The target was a transcriptional regulator from Gammaproteobacteria.

Target sequence: MNCNPINWEDVPYTPSKYDDVTVPNGVVSIIVDQDVSILAAWRIYRGLSQYEVAEKLNTAQSTVSQWEASDRPQKRTREKLAALYNCTPEQLIP

Starting nanobody, numbered sequentially along the chain: QVQLQESGGGLVQAGGSLRLSCAASGNISSFYSVGWYRQAPGKEREFVASIYRGGLRLYADSVKGRFTISRDNAKNTVYLQMNSLKPEDTAVYYCAVRTRRRGSTGYRTAYWGQGTQVTVSS

Predicted structure:
Amino acid sequence: MNCNPINWEDVPYTPSKYDDVTVPNGVVSIIVDQDVSILAAWRIYRGLSQYEVAEKLNTAQSTVSQWEASDRPQKRTREKLAALYNCTPEQLIP
Amino acid sequence: QVQLQESGGGLVQAGGSLRLSCAASGNISSFYSVGWYRQAPGKEREFVASIYRGGLRLYADSVKGRFTISRDNAKNTVYLQMNSLKPEDTAVYYCAVRTRRRGSTGYRTAYWGQGTQVTVSS
């Protein structure tokens, strides 16, 4: 494990209390059908564009795009989006 | 190059259980997600379950509460525990790896296994 390249993490799966977190079937369908991240799927599920999210969070559309491209969105980011999407930050962990 | 090999399929009575395995030739923990799909004769391939690097597990509505996906990184293997099987679960089950597209919020299925037959008799 000591030779992992940048942006790769070889993290063994360990069961946790969050393993039972579920997402609505509508979100699952968007992920599978549109081949997008969990963050993008929640936005689409709530009927929001990236511009609308950026406006509501007082940030740039490019920042929203960067969040949605991340393998490991920060907890603070997940908290802001969870409040906007009316879900929990745990439901936004990829 | 990654190769995926499914195993554990077979014939089982309704209400029974099977455990499918997907063994990979590459380091499966470095992929974005690994999932199971199934295809019954004359039907489109449909999503069953997936597990992501961060531990997120997704299930199709038709299998929630009955199927459990898990991963063993030491064995480079993903499992699908199928309980309370029904005749409508009869299908060829495929393992698939999804990888990140460069510079995108999207993912693509990069590798498919050969499939394993599951047959549930009434």

All structures and changes in binding described here were computed, and none was measured.

Design 1 changed the nanobody's G55L in CDR2 and Y107F in CDR3, which together were predicted to be harmful. One change put a branched side chain on a flexible glycine, and the other removed a hydroxyl from an aromatic ring. Neither this design nor the starting nanobody could be placed reliably on the target, so no contacts explained the result. The start remained the parent sequence.

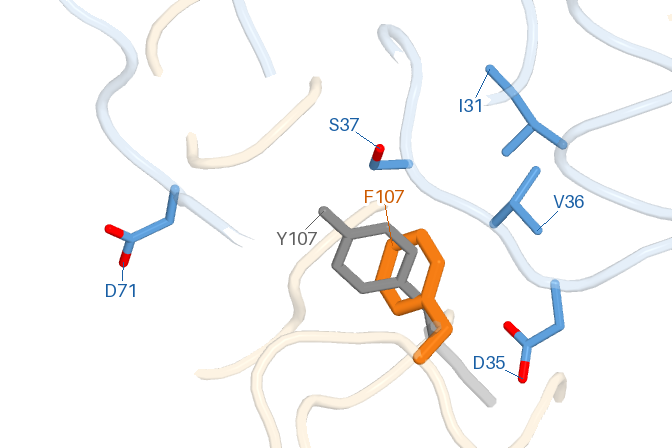
Y107F near target I31, D35, V36, S37 and D71, with the old side chain gray, the new one orange and target residues blue. In every panel, a dashed line is a polar contact in that particular model; only those that persist from model to model count as bonds in the text.

Design 2 combined G106I and T109P in CDR3, and the prediction was that the pair was harmful. Both changes would be expected to restrict the loop's backbone, but the binding position stayed uncertain, so stiffening was only a possible cause.

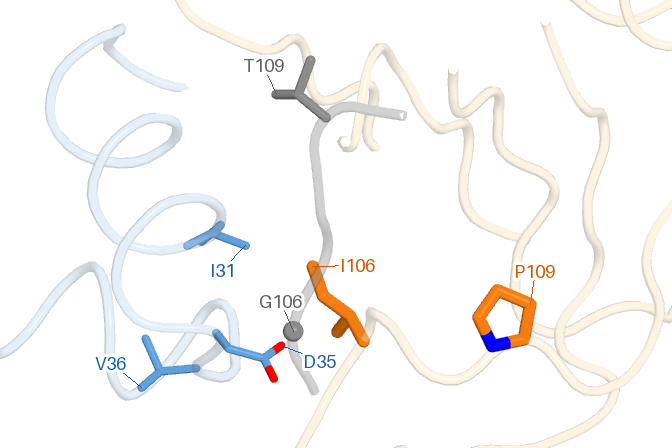
G106I and T109P with target I31, D35 and V36.

In design 3, S29N in CDR1 and L56F in CDR2 were predicted to be harmful. A small hydroxyl side chain became an amide, and a leucine became an aromatic ring. With no dependable model of the complex, neither could be tied to a contact.

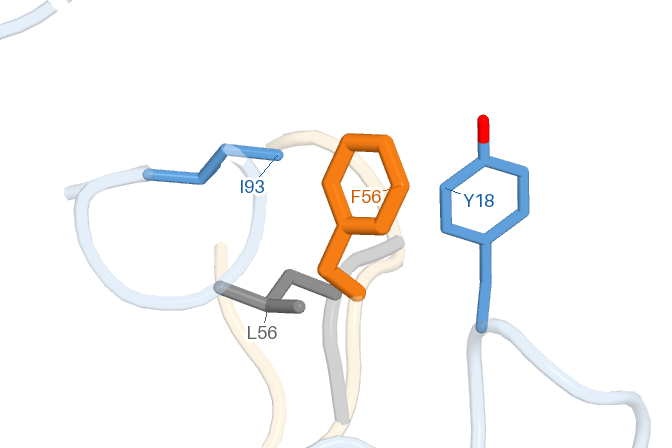
L56F near target Y18 and I93, with the old binder laid onto the new pose.

Design 4 made two CDR2 changes, I51V and R57G, also predicted to be harmful. They shortened a hydrophobic side chain and removed a long, positively charged one. How the nanobody sat on the target remained unresolved.

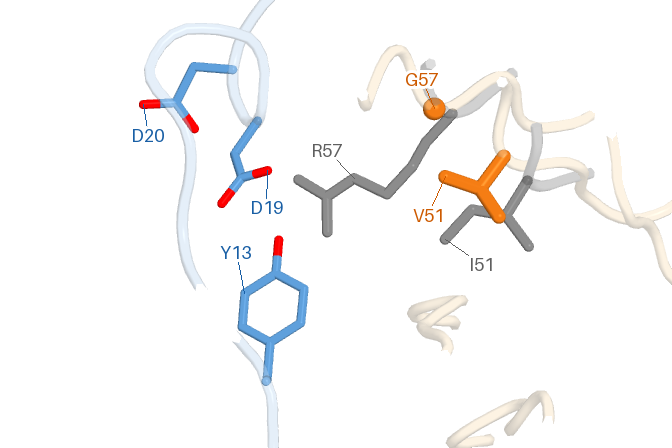
R57G and I51V with target Y13, D19 and D20.

Design 5 paired Y52M in CDR2 with T105K in CDR3 and was predicted to be harmless, leaving things about level. Neither the flexible methionine nor the added positive charge brought a well-defined interface, and the parent sequence was kept.

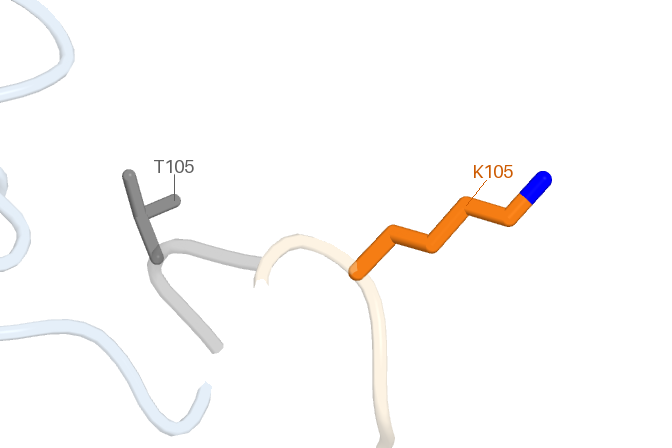
T105K, with the old binder laid onto the new pose and no target residue close enough to draw.

Design 6 carried only R57H in CDR2, a change predicted to be harmful. Histidine is shorter than arginine and mostly uncharged at neutral pH. Lost reach or charge may have mattered, though there were no trustworthy contacts to check this against.

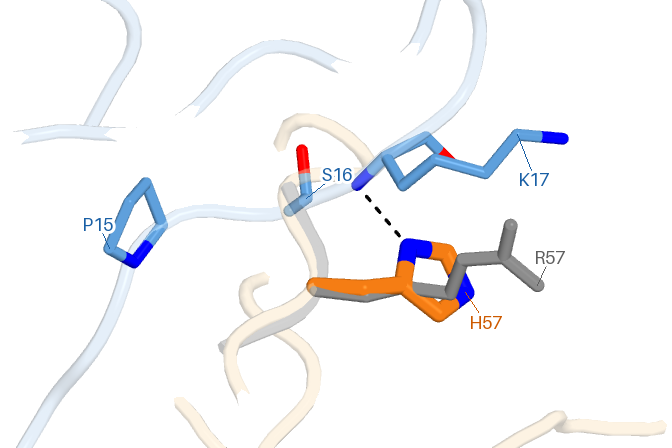
R57H near target P15, S16 and K17, with the old binder laid onto the new pose.

For design 7, S30D in CDR1 and Y52R in CDR2, the predicted effect was harmful. Each put a charge where a neutral residue had been. The model again settled on no clear placement, leaving the cause unknown.

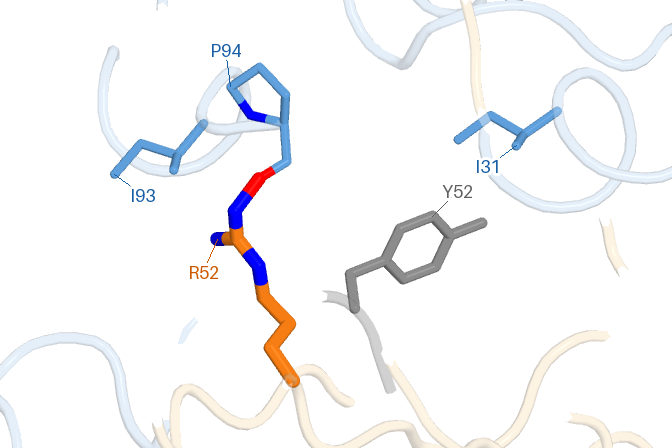
Y52R with target I31, I93 and P94.

Design 8 introduced Y52L in CDR2 and Y107L in CDR3, which were predicted to be very helpful. Where the parent sequence had no reliable placement, a defined interface appeared. The nanobody's L52 rested against P94, the target's C-terminal residue. Its L107 lay against target D35 and V36 and formed a backbone-to-backbone hydrogen bond with D35.

Leucine is nonpolar and less bulky than tyrosine, so it may have fitted the proline and valine surfaces better and let the two backbones meet. Neither change was tested alone, so the credit belonged to the pair. Both were carried into the new parent sequence.

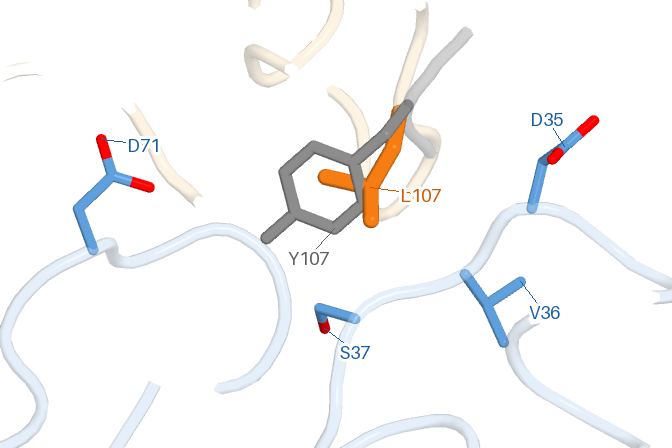
Y107L with target D35, V36, S37 and D71.

Design 9, with L58S in CDR2 and T105F in CDR3, was predicted to be very harmful. In the parent sequence, L58 had covered the target's V23 and V28. T105 had hydrogen-bonded to target S37, backbone to backbone, while touching A40 and E68. After the changes the nanobody no longer had a clear position. Serine probably covered the valines poorly, and phenylalanine may have been too large beside A40 and E68, but the two effects could not be separated.

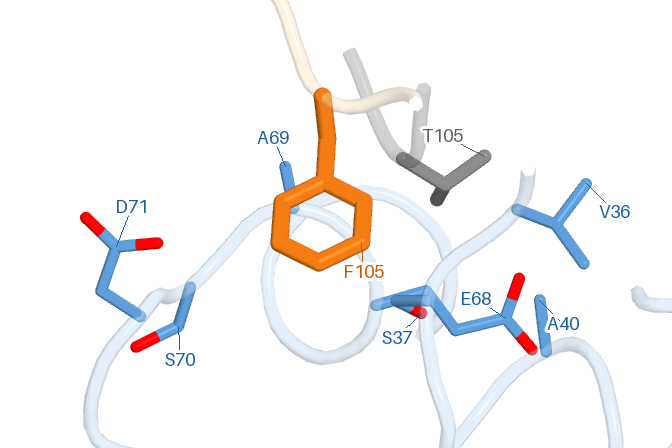
T105F with target V36, S37, A40, E68, A69, S70 and D71.

In design 10, the single CDR1 change Y32W was predicted to be very harmful. The tyrosine had lain against target S37 and P94 and made a hydrogen bond to the backbone of I38. With tryptophan, the complex could not be modelled with confidence. The larger ring system lacks tyrosine's hydroxyl, which suggested that this site needed a particular size and polar tip as well as an aromatic surface.

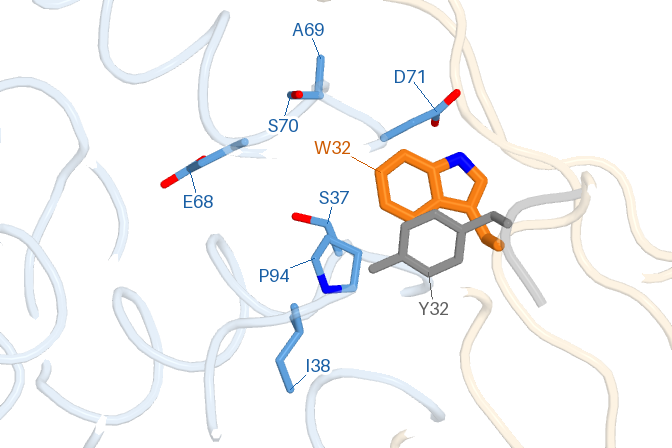
Y32W with target S37, I38, E68, A69, S70, D71 and P94.

Design 11 made T105A in CDR3, and this was predicted to be very helpful. Alanine kept threonine's backbone hydrogen bond with target S37 and its contact with E68, but no longer reached A40. Elsewhere, the nanobody's L107 gained a contact with S37, and its R57 formed a salt bridge with target D19. Trimming the branched side chain to a methyl group may have let CDR3 settle closer to the target's D35–S37 loop. T105A joined the parent sequence.

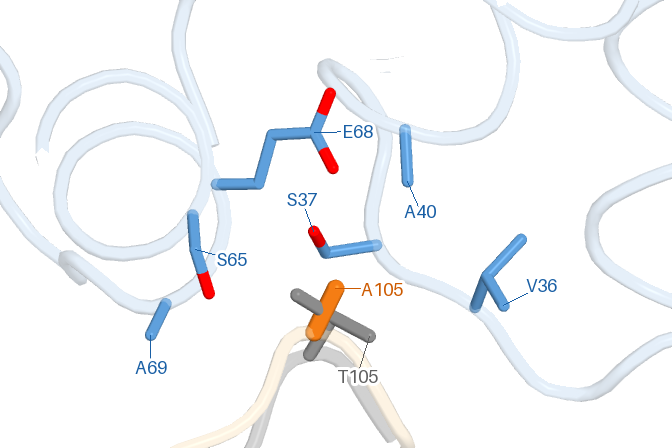
T105A with target V36, S37, A40, S65, E68 and A69.

Design 12 changed R100T in CDR3, with a very harmful predicted effect. The arginine had formed a salt bridge with target D71, and had both leaned on A69 and hydrogen-bonded to its backbone. Threonine is short and neutral, and with it the nanobody's placement became uncertain. Arginine's reach and positive charge thus appeared important for holding this acidic part of the target.

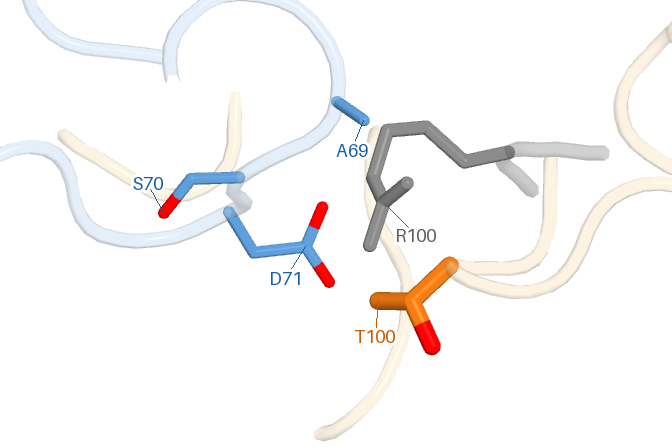
R100T near target A69, S70 and D71, with the variant laid onto the earlier design's pose.

A105P in CDR3, the change in design 13, was predicted to be very harmful. Like alanine, proline kept the backbone hydrogen bond with target S37 and the contact with E68. It also touched A40, while the nanobody's L107 lost its contact with S37. Threonine had shown the same pattern, suggesting that extra bulk toward A40 held the neighbouring part of CDR3 away from the target. Proline's rigid backbone may have added to the cost.

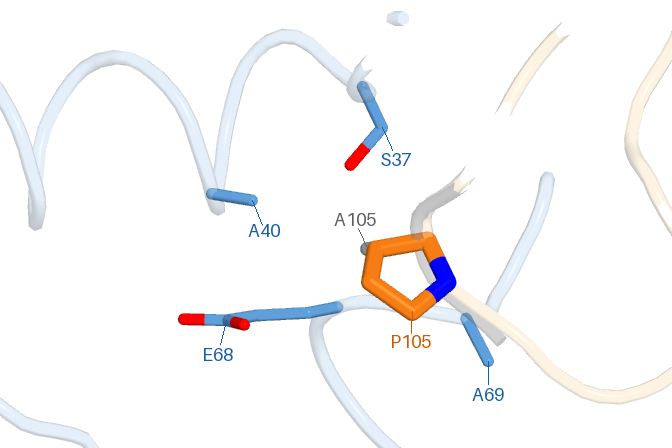
A105P with target S37, A40, E68 and A69.

Design 14 tried L52W in CDR2 and was predicted to be very harmful. In the parent sequence, the leucine was by then nestled against both I38 and P94 of the target. Tryptophan left no reliable interface. It is also hydrophobic, so size and shape were the likelier problem, a reading consistent with the uncertain placement of the designs that had tyrosine here.

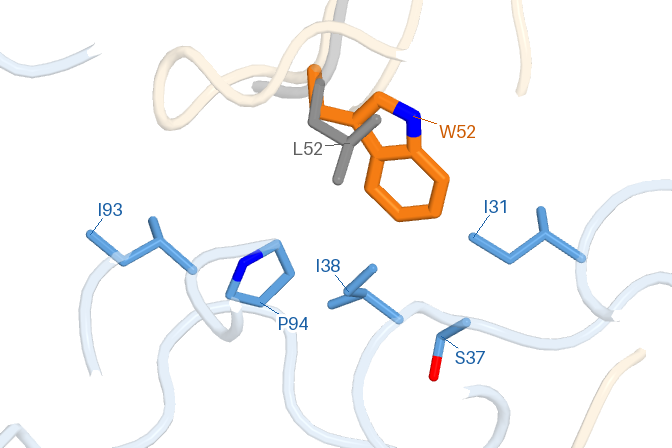
L52W near target I31, S37, I38, I93 and P94, with the variant laid onto the earlier design's pose.

Design 15 combined R57K in CDR2 with G106T in CDR3, and the pair was predicted to be helpful. R57 had made a salt bridge with target D19, whereas K57 only grazed V21. G106 had brushed target D35 and V36, and T106 brushed just D35. These contacts did not explain the gain, and neither change was isolated. The result did suggest that the D19 salt bridge was dispensable. Both changes entered the parent sequence.

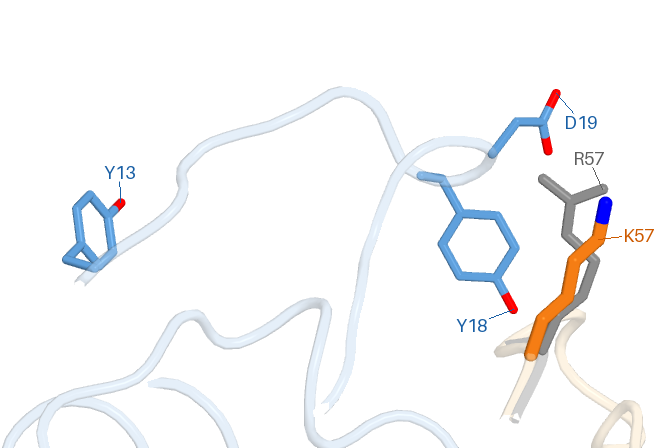
R57K with target Y13, Y18 and D19.

In design 16, L56R in CDR2 and A105S in CDR3 were predicted to be very harmful. L56 had sat among target V21, V23, I38 and Q91. Arginine still touched V23 and Q91 and hydrogen-bonded to the backbones of V21, E90 and I93, but it gave up the nonpolar contacts with V21 and I38. S105 kept alanine's contacts with target S37 and E68.

Elsewhere, the nanobody's F47 parted from target V28, L52 parted from I38, and K64 lost its hydrogen bond to the backbone of V23. A charged side chain in this largely hydrophobic patch may have shifted the nanobody at a cost the new hydrogen bonds could not repay, although a contribution from A105S could not be excluded. The parent sequence stayed as it was.

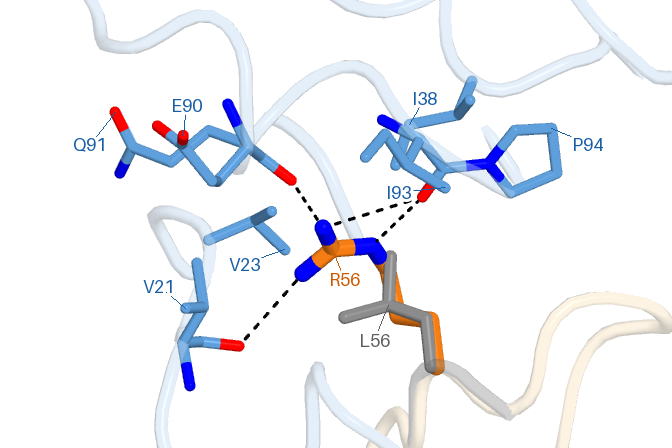
L56R near target V21, V23, I38, E90, Q91, I93 and P94, with the old binder laid onto the new pose.

The best overall was design 15, carrying Y52L, R57K, T105A, G106T and Y107L. Together these changes were predicted to be very helpful relative to the start, and they gave a confidently modelled interface.

Final nanobody: QVQLQESGGGLVQAGGSLRLSCAASGNISSFYSVGWYRQAPGKEREFVASILRGGLKLYADSVKGRFTISRDNAKNTVYLQMNSLKPEDTAVYYCAVRTRRRGSATLRTAYWGQGTQVTVSS

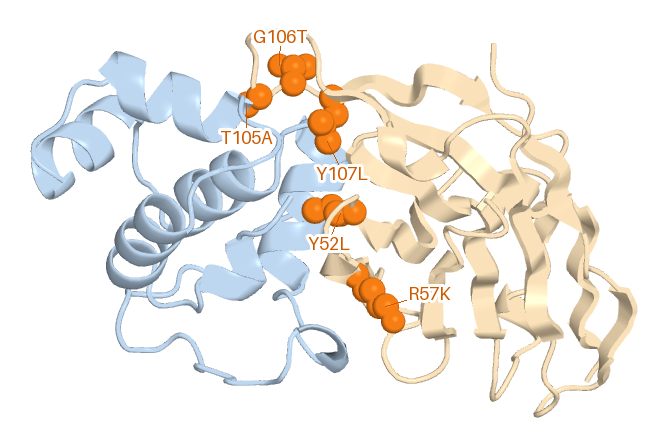
The whole final complex, with the target pale blue, the nanobody pale orange and side chains that differ from the start as orange spheres.

The predictions favored a binder that covered the target's hydrophobic surface with medium-sized nonpolar side chains. The nanobody's L52 met target I38 and P94, L56 met V21, V23, I38 and Q91, and L58 met V23 and V28, with framework F47 alongside on V28 and V32. Next to this patch, tyrosine suited nanobody position 32, where it combined ring contacts with a hydrogen bond to the target's I38 backbone.

Along the target's D35–S37 loop, the models favored close backbone pairing with CDR3, with a small alanine at position 105 and a leucine at 107. Target acids were met by nanobody arginines, D71 by R53 and R100 and D35 by R98, though only R100 was tested. Further polar contacts, also untested, linked the nanobody's G54 backbone to target P94, framework D61 and K64 to N25, and K64 to the V23 backbone.

The predictions argued against tryptophan at nanobody positions 32 and 52, threonine or proline at 105, and a short neutral residue at 100. Less certainly, since these changes came in pairs, they disfavored a charge at 56, a small polar residue at 58 and an aromatic ring at 105. Added hydrogen bonds or contacts did not by themselves improve predicted binding, and the favored designs kept the hydrophobic patch covered and CDR3 close to the target's backbone.